The target was lactoylglutathione lyase from Micrococcales, possibly one domain of it, numbered in order along the chain shown: MARMIFVNLPVSNLDVADAFYDGLGFTKIGPFSNDVASAWRIDENIWVMLLLPGFYSTFLREGDQPSTPSGTQQKLNALSADSREEVDAFVAAAATHGGRVYRPAVEEMPGMYGAAVKDPDGHVWEIMWMDPALAGGA
The starting template was a nanobody, also numbered in order rather than by an antibody scheme: QVQLQESGGGLVQAGGSLRLSCAASGTDLSDYNMGWYRQAPGKEREFVATISSYGKTYYADSVKGRFTISRDNAKNTVYLQMNSLKPEDTAVYYCAVFPGTLPPLDYWGQGTQVTVSS
Every structure and every ranking here came from computational prediction; none of the binding was measured.

The first mutant carried Y58F, a swap in CDR2 that removed only a hydroxyl. It scored level with the template, which stayed unchanged. The nanobody's Y58 had packed against the target's V36, G54 and F55; F58 kept G54 and F55 but lost V36. The aromatic ring probably did most of the work here, with the hydroxyl adding little.

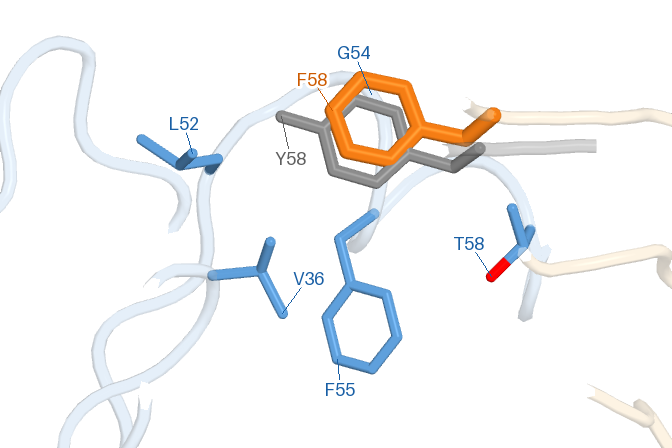
Close-up of Y58F beside the target's V36, L52, G54, F55 and T58, with the old side chain in gray, the new one in orange and the target's residues in blue. Dashes in these pictures mark polar contacts in a single prediction; the text follows the consensus of the predictions, so the two can differ.

Next came Y54A, also in CDR2. The mutant scored below the template, so Y54 was kept. In the template, Y54 lay against the target's R61. The mutant's placement was too uncertain to read any new contacts, but alanine has no ring to cover the long arginine side chain, which may explain the loss.

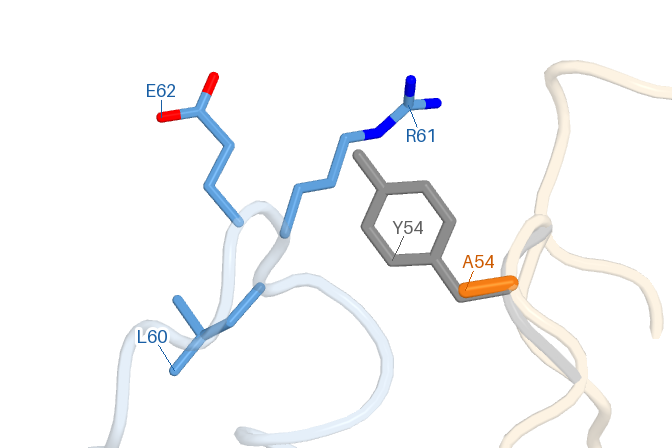
Close-up of Y54A, laid onto the earlier design's pose, beside the target's L60, R61 and E62.

D31L replaced a negative charge in CDR1 with a greasy side chain. The predicted effect was close to nil, and the template again stood. Both D31 and L31 made only marginal contact with the target's R61. Although aspartate and arginine carry opposite charges, the two were probably not close enough for the swap to matter.

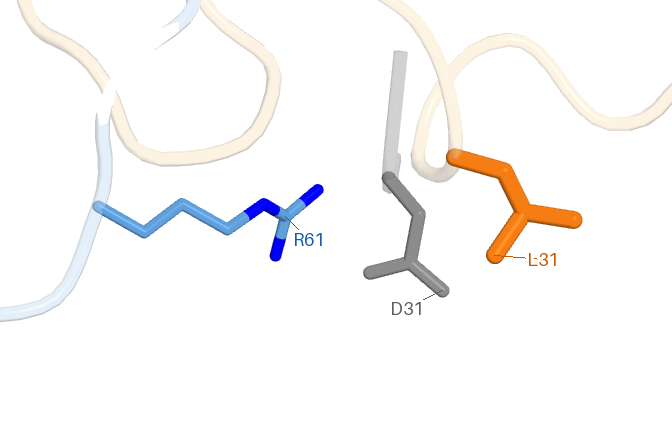
Close-up of D31L beside the target's R61.

T50R put a long, positively charged side chain in the middle of CDR2. Predicted binding was far weaker, and T50 stayed. The nanobody's T50 had packed on the target's F55 and T58, and the model could not place the mutant reliably. A likely reason is that arginine's bulk and charge were a poor match for a small site beside a phenylalanine.

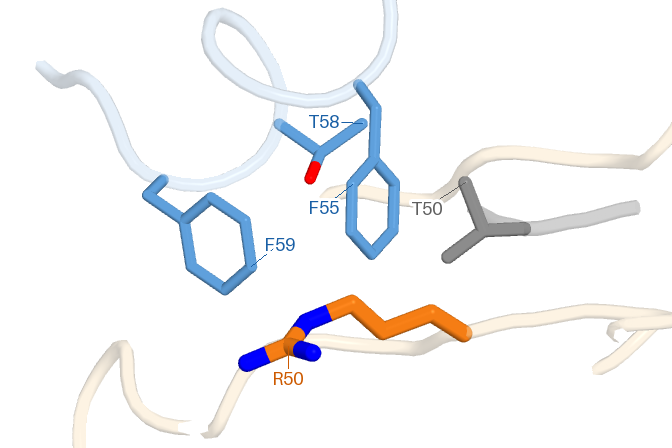
Close-up of T50R beside the target's F55, T58 and F59.

Another mutant paired Y58G in CDR2 with F98Y in CDR3. It underperformed the template by a wide margin in silico, and neither swap was carried forward. Y58 had packed on the target's V36, G54 and F55, while F98 only grazed F59; no trustworthy pose emerged for the mutant. Glycine has no side chain to fill the space Y58 left, a plausible cause, but the pair was tested only together, so the share owed to F98Y is unknown.

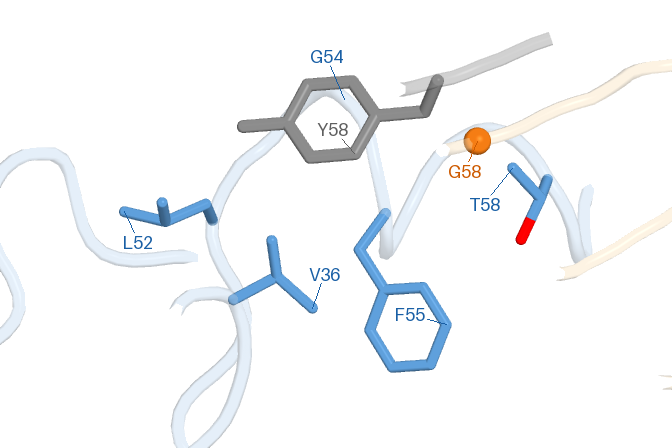
Close-up of Y58G, one of this mutant's two swaps, beside the target's V36, L52, G54, F55 and T58.

T50S returned to position 50 with a much gentler change, the loss of one methyl group. Even so, the mutant scored far below the template, and T50 was retained. The threonine's packing on the target's F55 and T58 could not be traced in the mutant, whose pose was unreliable. Serine is smaller and more polar, so it probably offered F55 less greasy surface, though that alone hardly accounts for so large a drop.

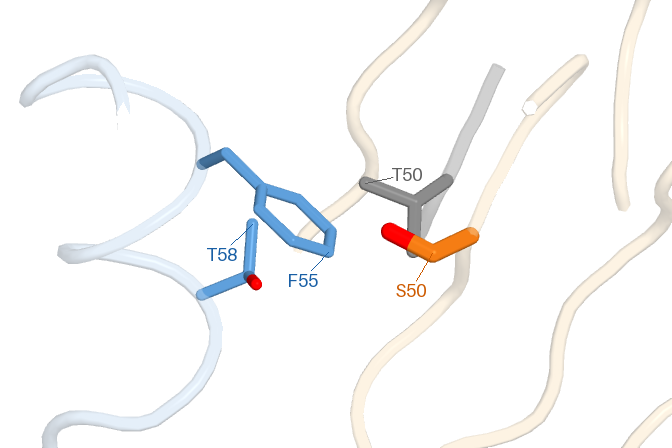
Close-up of T50S beside the target's F55 and T58.

L102R exchanged a greasy CDR3 residue for a charged one. This mutant outperformed the template in silico and became the new template, so R102 was carried forward. L102 had packed on the target's F6, and R102 did too. Elsewhere, the nanobody's N33 gained packing and a hydrogen bond to the target's T58, and the backbone of T101 gained one to N8, while T50 lost its packing on F55. Arginine's long side chain can lie against an aromatic ring, so the swap probably kept the F6 contact while the surrounding polar contacts improved.

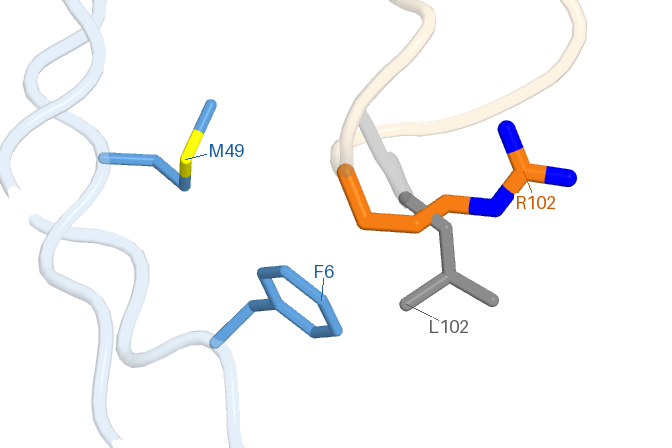
Close-up of L102R beside the target's F6 and M49.

On this new template, one mutant combined two CDR3 swaps, F98L and R102P. It scored below the template, and both were dropped. F98 had packed on the target's F55, but L98 held no steady contact. R102 had packed on F6, whereas P102 moved to L51 and F59. T50 regained F55, yet N33 lost its hydrogen bond to T58 and its packing on T58 and F59. The lost contacts probably outweighed the new ones, but this mutant could not show which swap cost more.

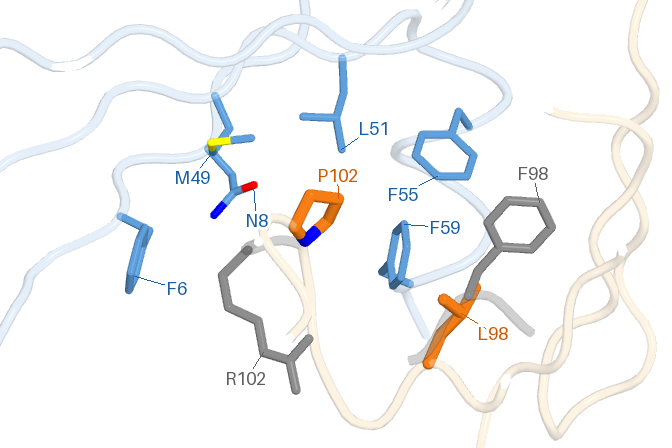
Close-up of F98L and R102P beside the target's F6, N8, M49, L51, F55 and F59.

S53G and K56L were then made together in CDR2. The predicted effect was negative, and the template kept both original residues. S53 had only skimmed the target's R61, and G53 made no steady contact. K56 had packed on S57 and formed hydrogen bonds to its side chain and its backbone; L56 kept only the packing. Leucine cannot form side-chain hydrogen bonds, so K56L may have been the costlier swap, though the pair does not prove it.

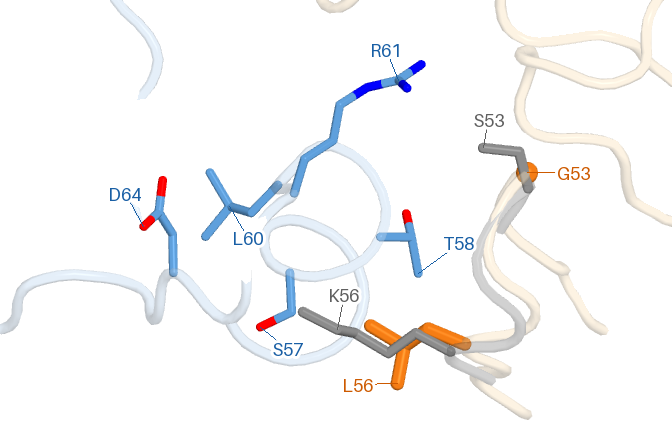
Close-up of S53G and K56L beside the target's S57, T58, L60, R61 and D64.

Y54D brought a negative charge close to the target's positively charged R61. Predicted binding was nonetheless far weaker than the template's, so Y54 remained. Y54 had both packed on R61 and hydrogen-bonded to it, and the mutant gave no dependable pose. Opposite charge apparently did not make up for the tyrosine's lost ring in this template.

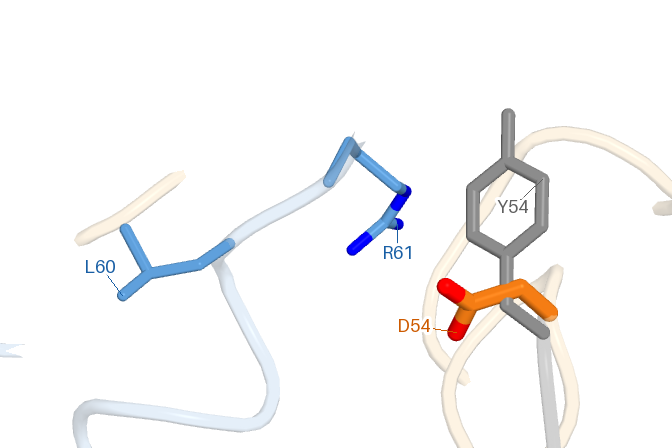
Close-up of Y54D beside the target's L60 and R61.

The next mutant joined D31I in CDR1 to Y54P in CDR2. It fell far below the template, which was left as it was. D31 had hardly met the target's R61, while Y54 had packed on it and hydrogen-bonded to it; the new contacts could not be read with confidence. Proline can neither stack like tyrosine nor offer a side-chain hydrogen bond, so Y54P is the likelier culprit, especially as D31L had changed little in the earlier template. Still, the two swaps were not separated.

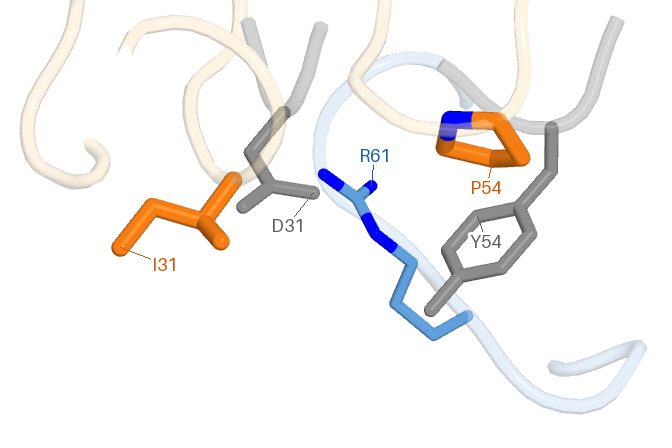
Close-up of D31I and Y54P beside the target's R61.

T50I and Y54D were combined in CDR2. This mutant scored above the template and replaced it, so I50 and D54 joined R102. T50 had packed on the target's T58 alone; I50 packed on both F55 and T58. D54 only brushed L60 and R61, giving up the tyrosine's contacts, but S53 gained a hydrogen bond to R61. K56 gained one to the backbone of L60 and lost its packing on S57. Since Y54D alone had scored far lower in the previous template, the gain depended on having T50I alongside it, probably because isoleucine gave F55 a larger greasy partner. T50I was never tested alone.

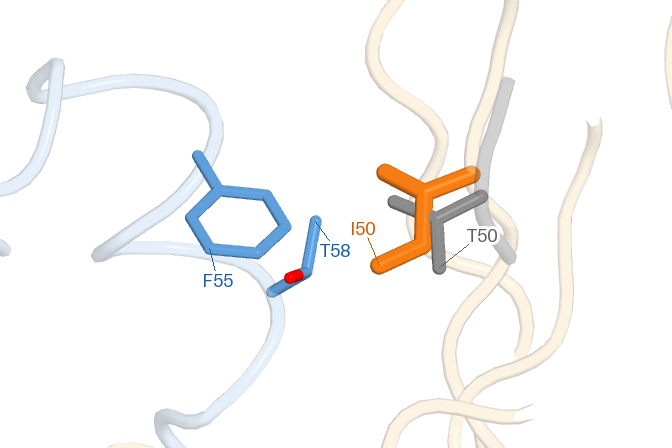
Close-up of T50I, one of this mutant's two swaps, beside the target's F55 and T58.

K56L was next paired with L105F in CDR3. The mutant scored below the template, and neither swap was kept. L56 packed on the target's S57 and T58 but lost K56's hydrogen bonds to the backbones of S57 and L60. L105 had only light contact with F32, N34, A37 and M49, whereas F105 packed on A37, M49 and L51. The extra greasy packing evidently did not offset the pair's overall cost, and the lost hydrogen bonds are one possible reason.

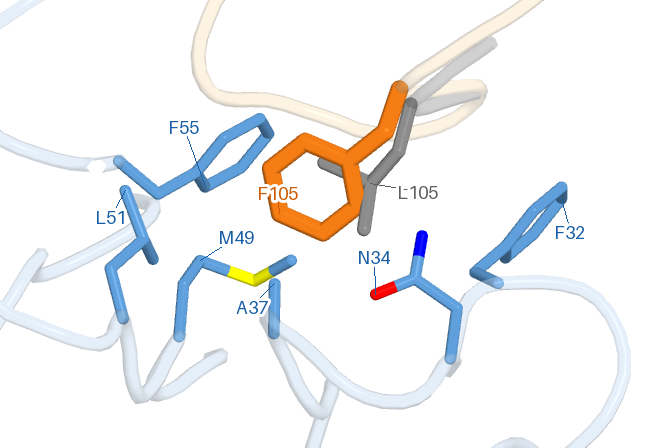
Close-up of L105F, one of this mutant's two swaps, beside the target's F32, N34, A37, M49, L51 and F55.

R102P was now tried by itself. It underperformed the template in silico, and R102 stayed. R102's packing on the target's F6 gave way to P102's packing on L51, F55 and F59. I50 also gained F59 and Y58 gained V36, but N33 lost its packing and hydrogen bond to T58, and Y37 lost its hydrogen bond to N34. The added greasy contact probably could not repay the loss of F6 and these polar contacts.

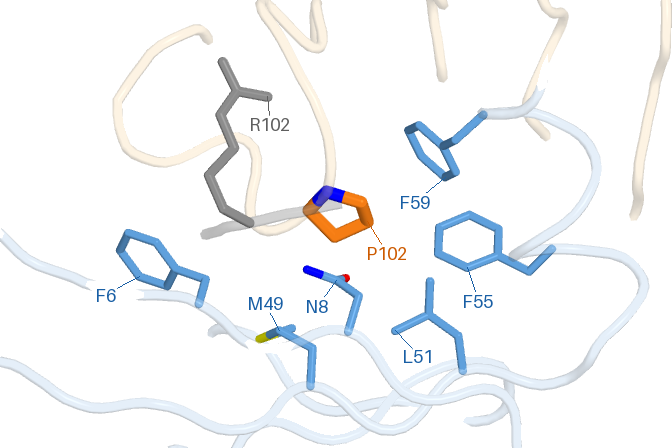
Close-up of R102P beside the target's F6, N8, M49, L51, F55 and F59.

S53G and K56L were paired again, this time in the template carrying I50 and D54. Predicted binding was weaker once more, and both swaps were discarded. S53 lost its hydrogen bond to the target's R61, with G53 scarcely reaching it, and K56 lost its hydrogen bonds to the backbones of S57 and L60, though L56 packed on S57 and T58. D54 gained a salt bridge with R61, but this apparently did not compensate for the missing hydrogen bonds.

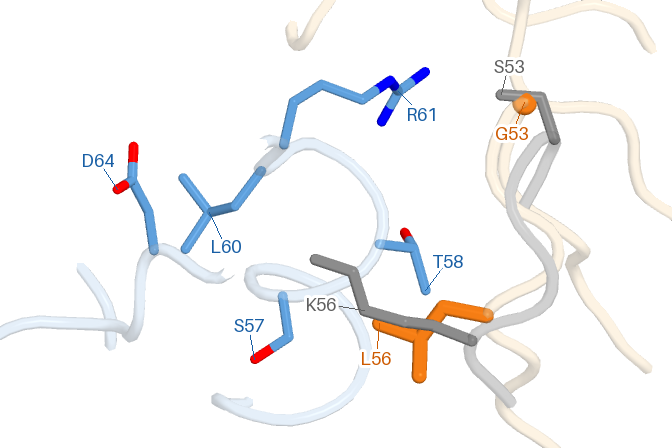
Close-up of S53G and K56L, in the template carrying I50 and D54, beside the target's S57, T58, L60, R61 and D64.

F98L and L105F altered CDR3 at two places. The mutant ranked below the template, which did not change. L98 still packed on the target's F55 and F59, as F98 had, and F105 exchanged L105's light touches for packing on A37, M49 and L51. These contacts do not explain the lower score, and the pair leaves the blame unassigned.

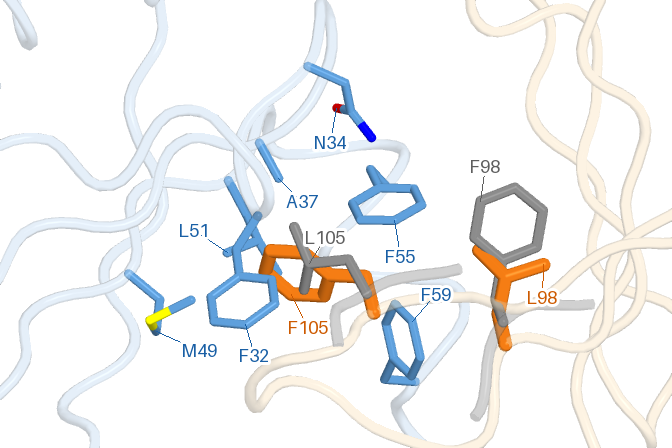
Close-up of F98L and L105F beside the target's F32, N34, A37, M49, L51, F55 and F59.

F98L was then made alone. Its predicted effect was strongly negative, and F98 was kept. F98 had packed on the target's F55 and F59, but L98 held only F59. T101 gained a hydrogen bond to N8, while N33 lost its packing on T58 and Y37 its hydrogen bond to N34. Leucine lacks the broad aromatic face of phenylalanine, which probably weakened the contact with the target's two rings.

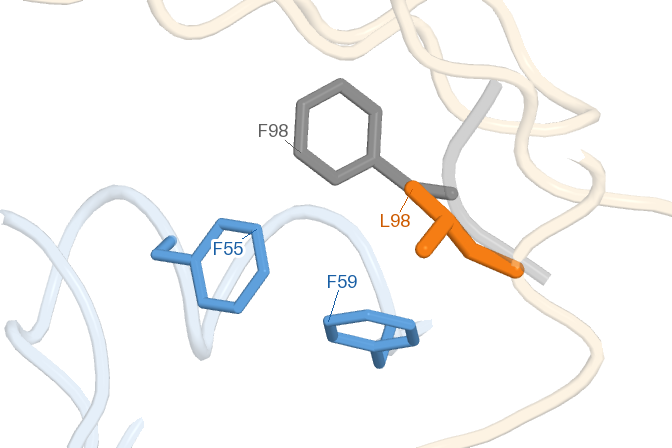
Close-up of F98L beside the target's F55 and F59.

K56L and F98L formed the next pair. The mutant scored far below the template, so K56 and F98 both remained. K56 had hydrogen-bonded to the backbones of the target's S57 and L60, and F98 had packed on F55 and F59, but the mutant's pose was too unsure to show what replaced them. F98L alone had already caused a large drop, so the added cost of K56L, if any, is unclear.

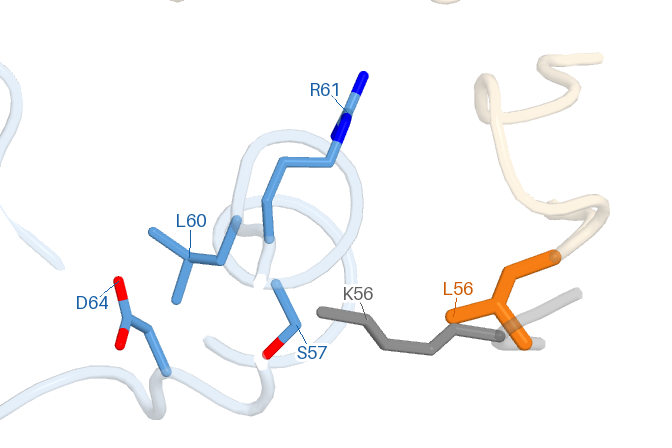
Close-up of K56L, one of this mutant's two swaps, beside the target's S57, L60, R61 and D64.

The best design was therefore the template carrying T50I, Y54D and L102R, which scored far above the starting nanobody, with a modelled interface of moderate confidence: QVQLQESGGGLVQAGGSLRLSCAASGTDLSDYNMGWYRQAPGKEREFVAIISSDGKTYYADSVKGRFTISRDNAKNTVYLQMNSLKPEDTAVYYCAVFPGTRPPLDYWGQGTQVTVSS

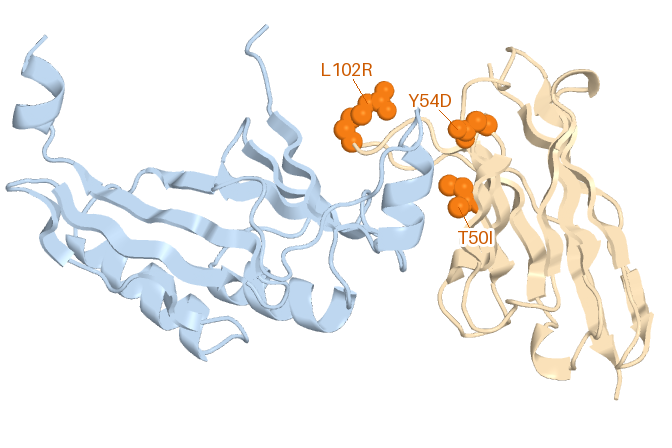
The whole complex, with the target in pale blue, the nanobody in pale orange and the side chains that differ from the start shown as orange spheres.

For this target, the predictions favor a binder that covers the greasy patch around F55 and F59 and surrounds it with well-placed polar contacts. At position 50, they favor a mid-sized greasy side chain: isoleucine did well alongside Y54D, whereas serine and arginine fared badly. Position 58 appears to want an aromatic ring, with or without the hydroxyl, and position 98 is best left as phenylalanine. At position 102, arginine, which keeps contact with the target's F6, is favored over leucine and proline.

Around the target's S57, L60 and R61, K56 and S53 are worth keeping for their hydrogen bonds, although neither was changed alone. Position 54 depends on its surroundings: tyrosine was favored while T50 was present, and aspartate was accepted only together with I50. Position 31 seems tolerant, at least of leucine. The predictions also advise against assuming that more greasy contact is always better, since L105F and R102P both added packing in mutants that scored lower, though L105F was never tested alone.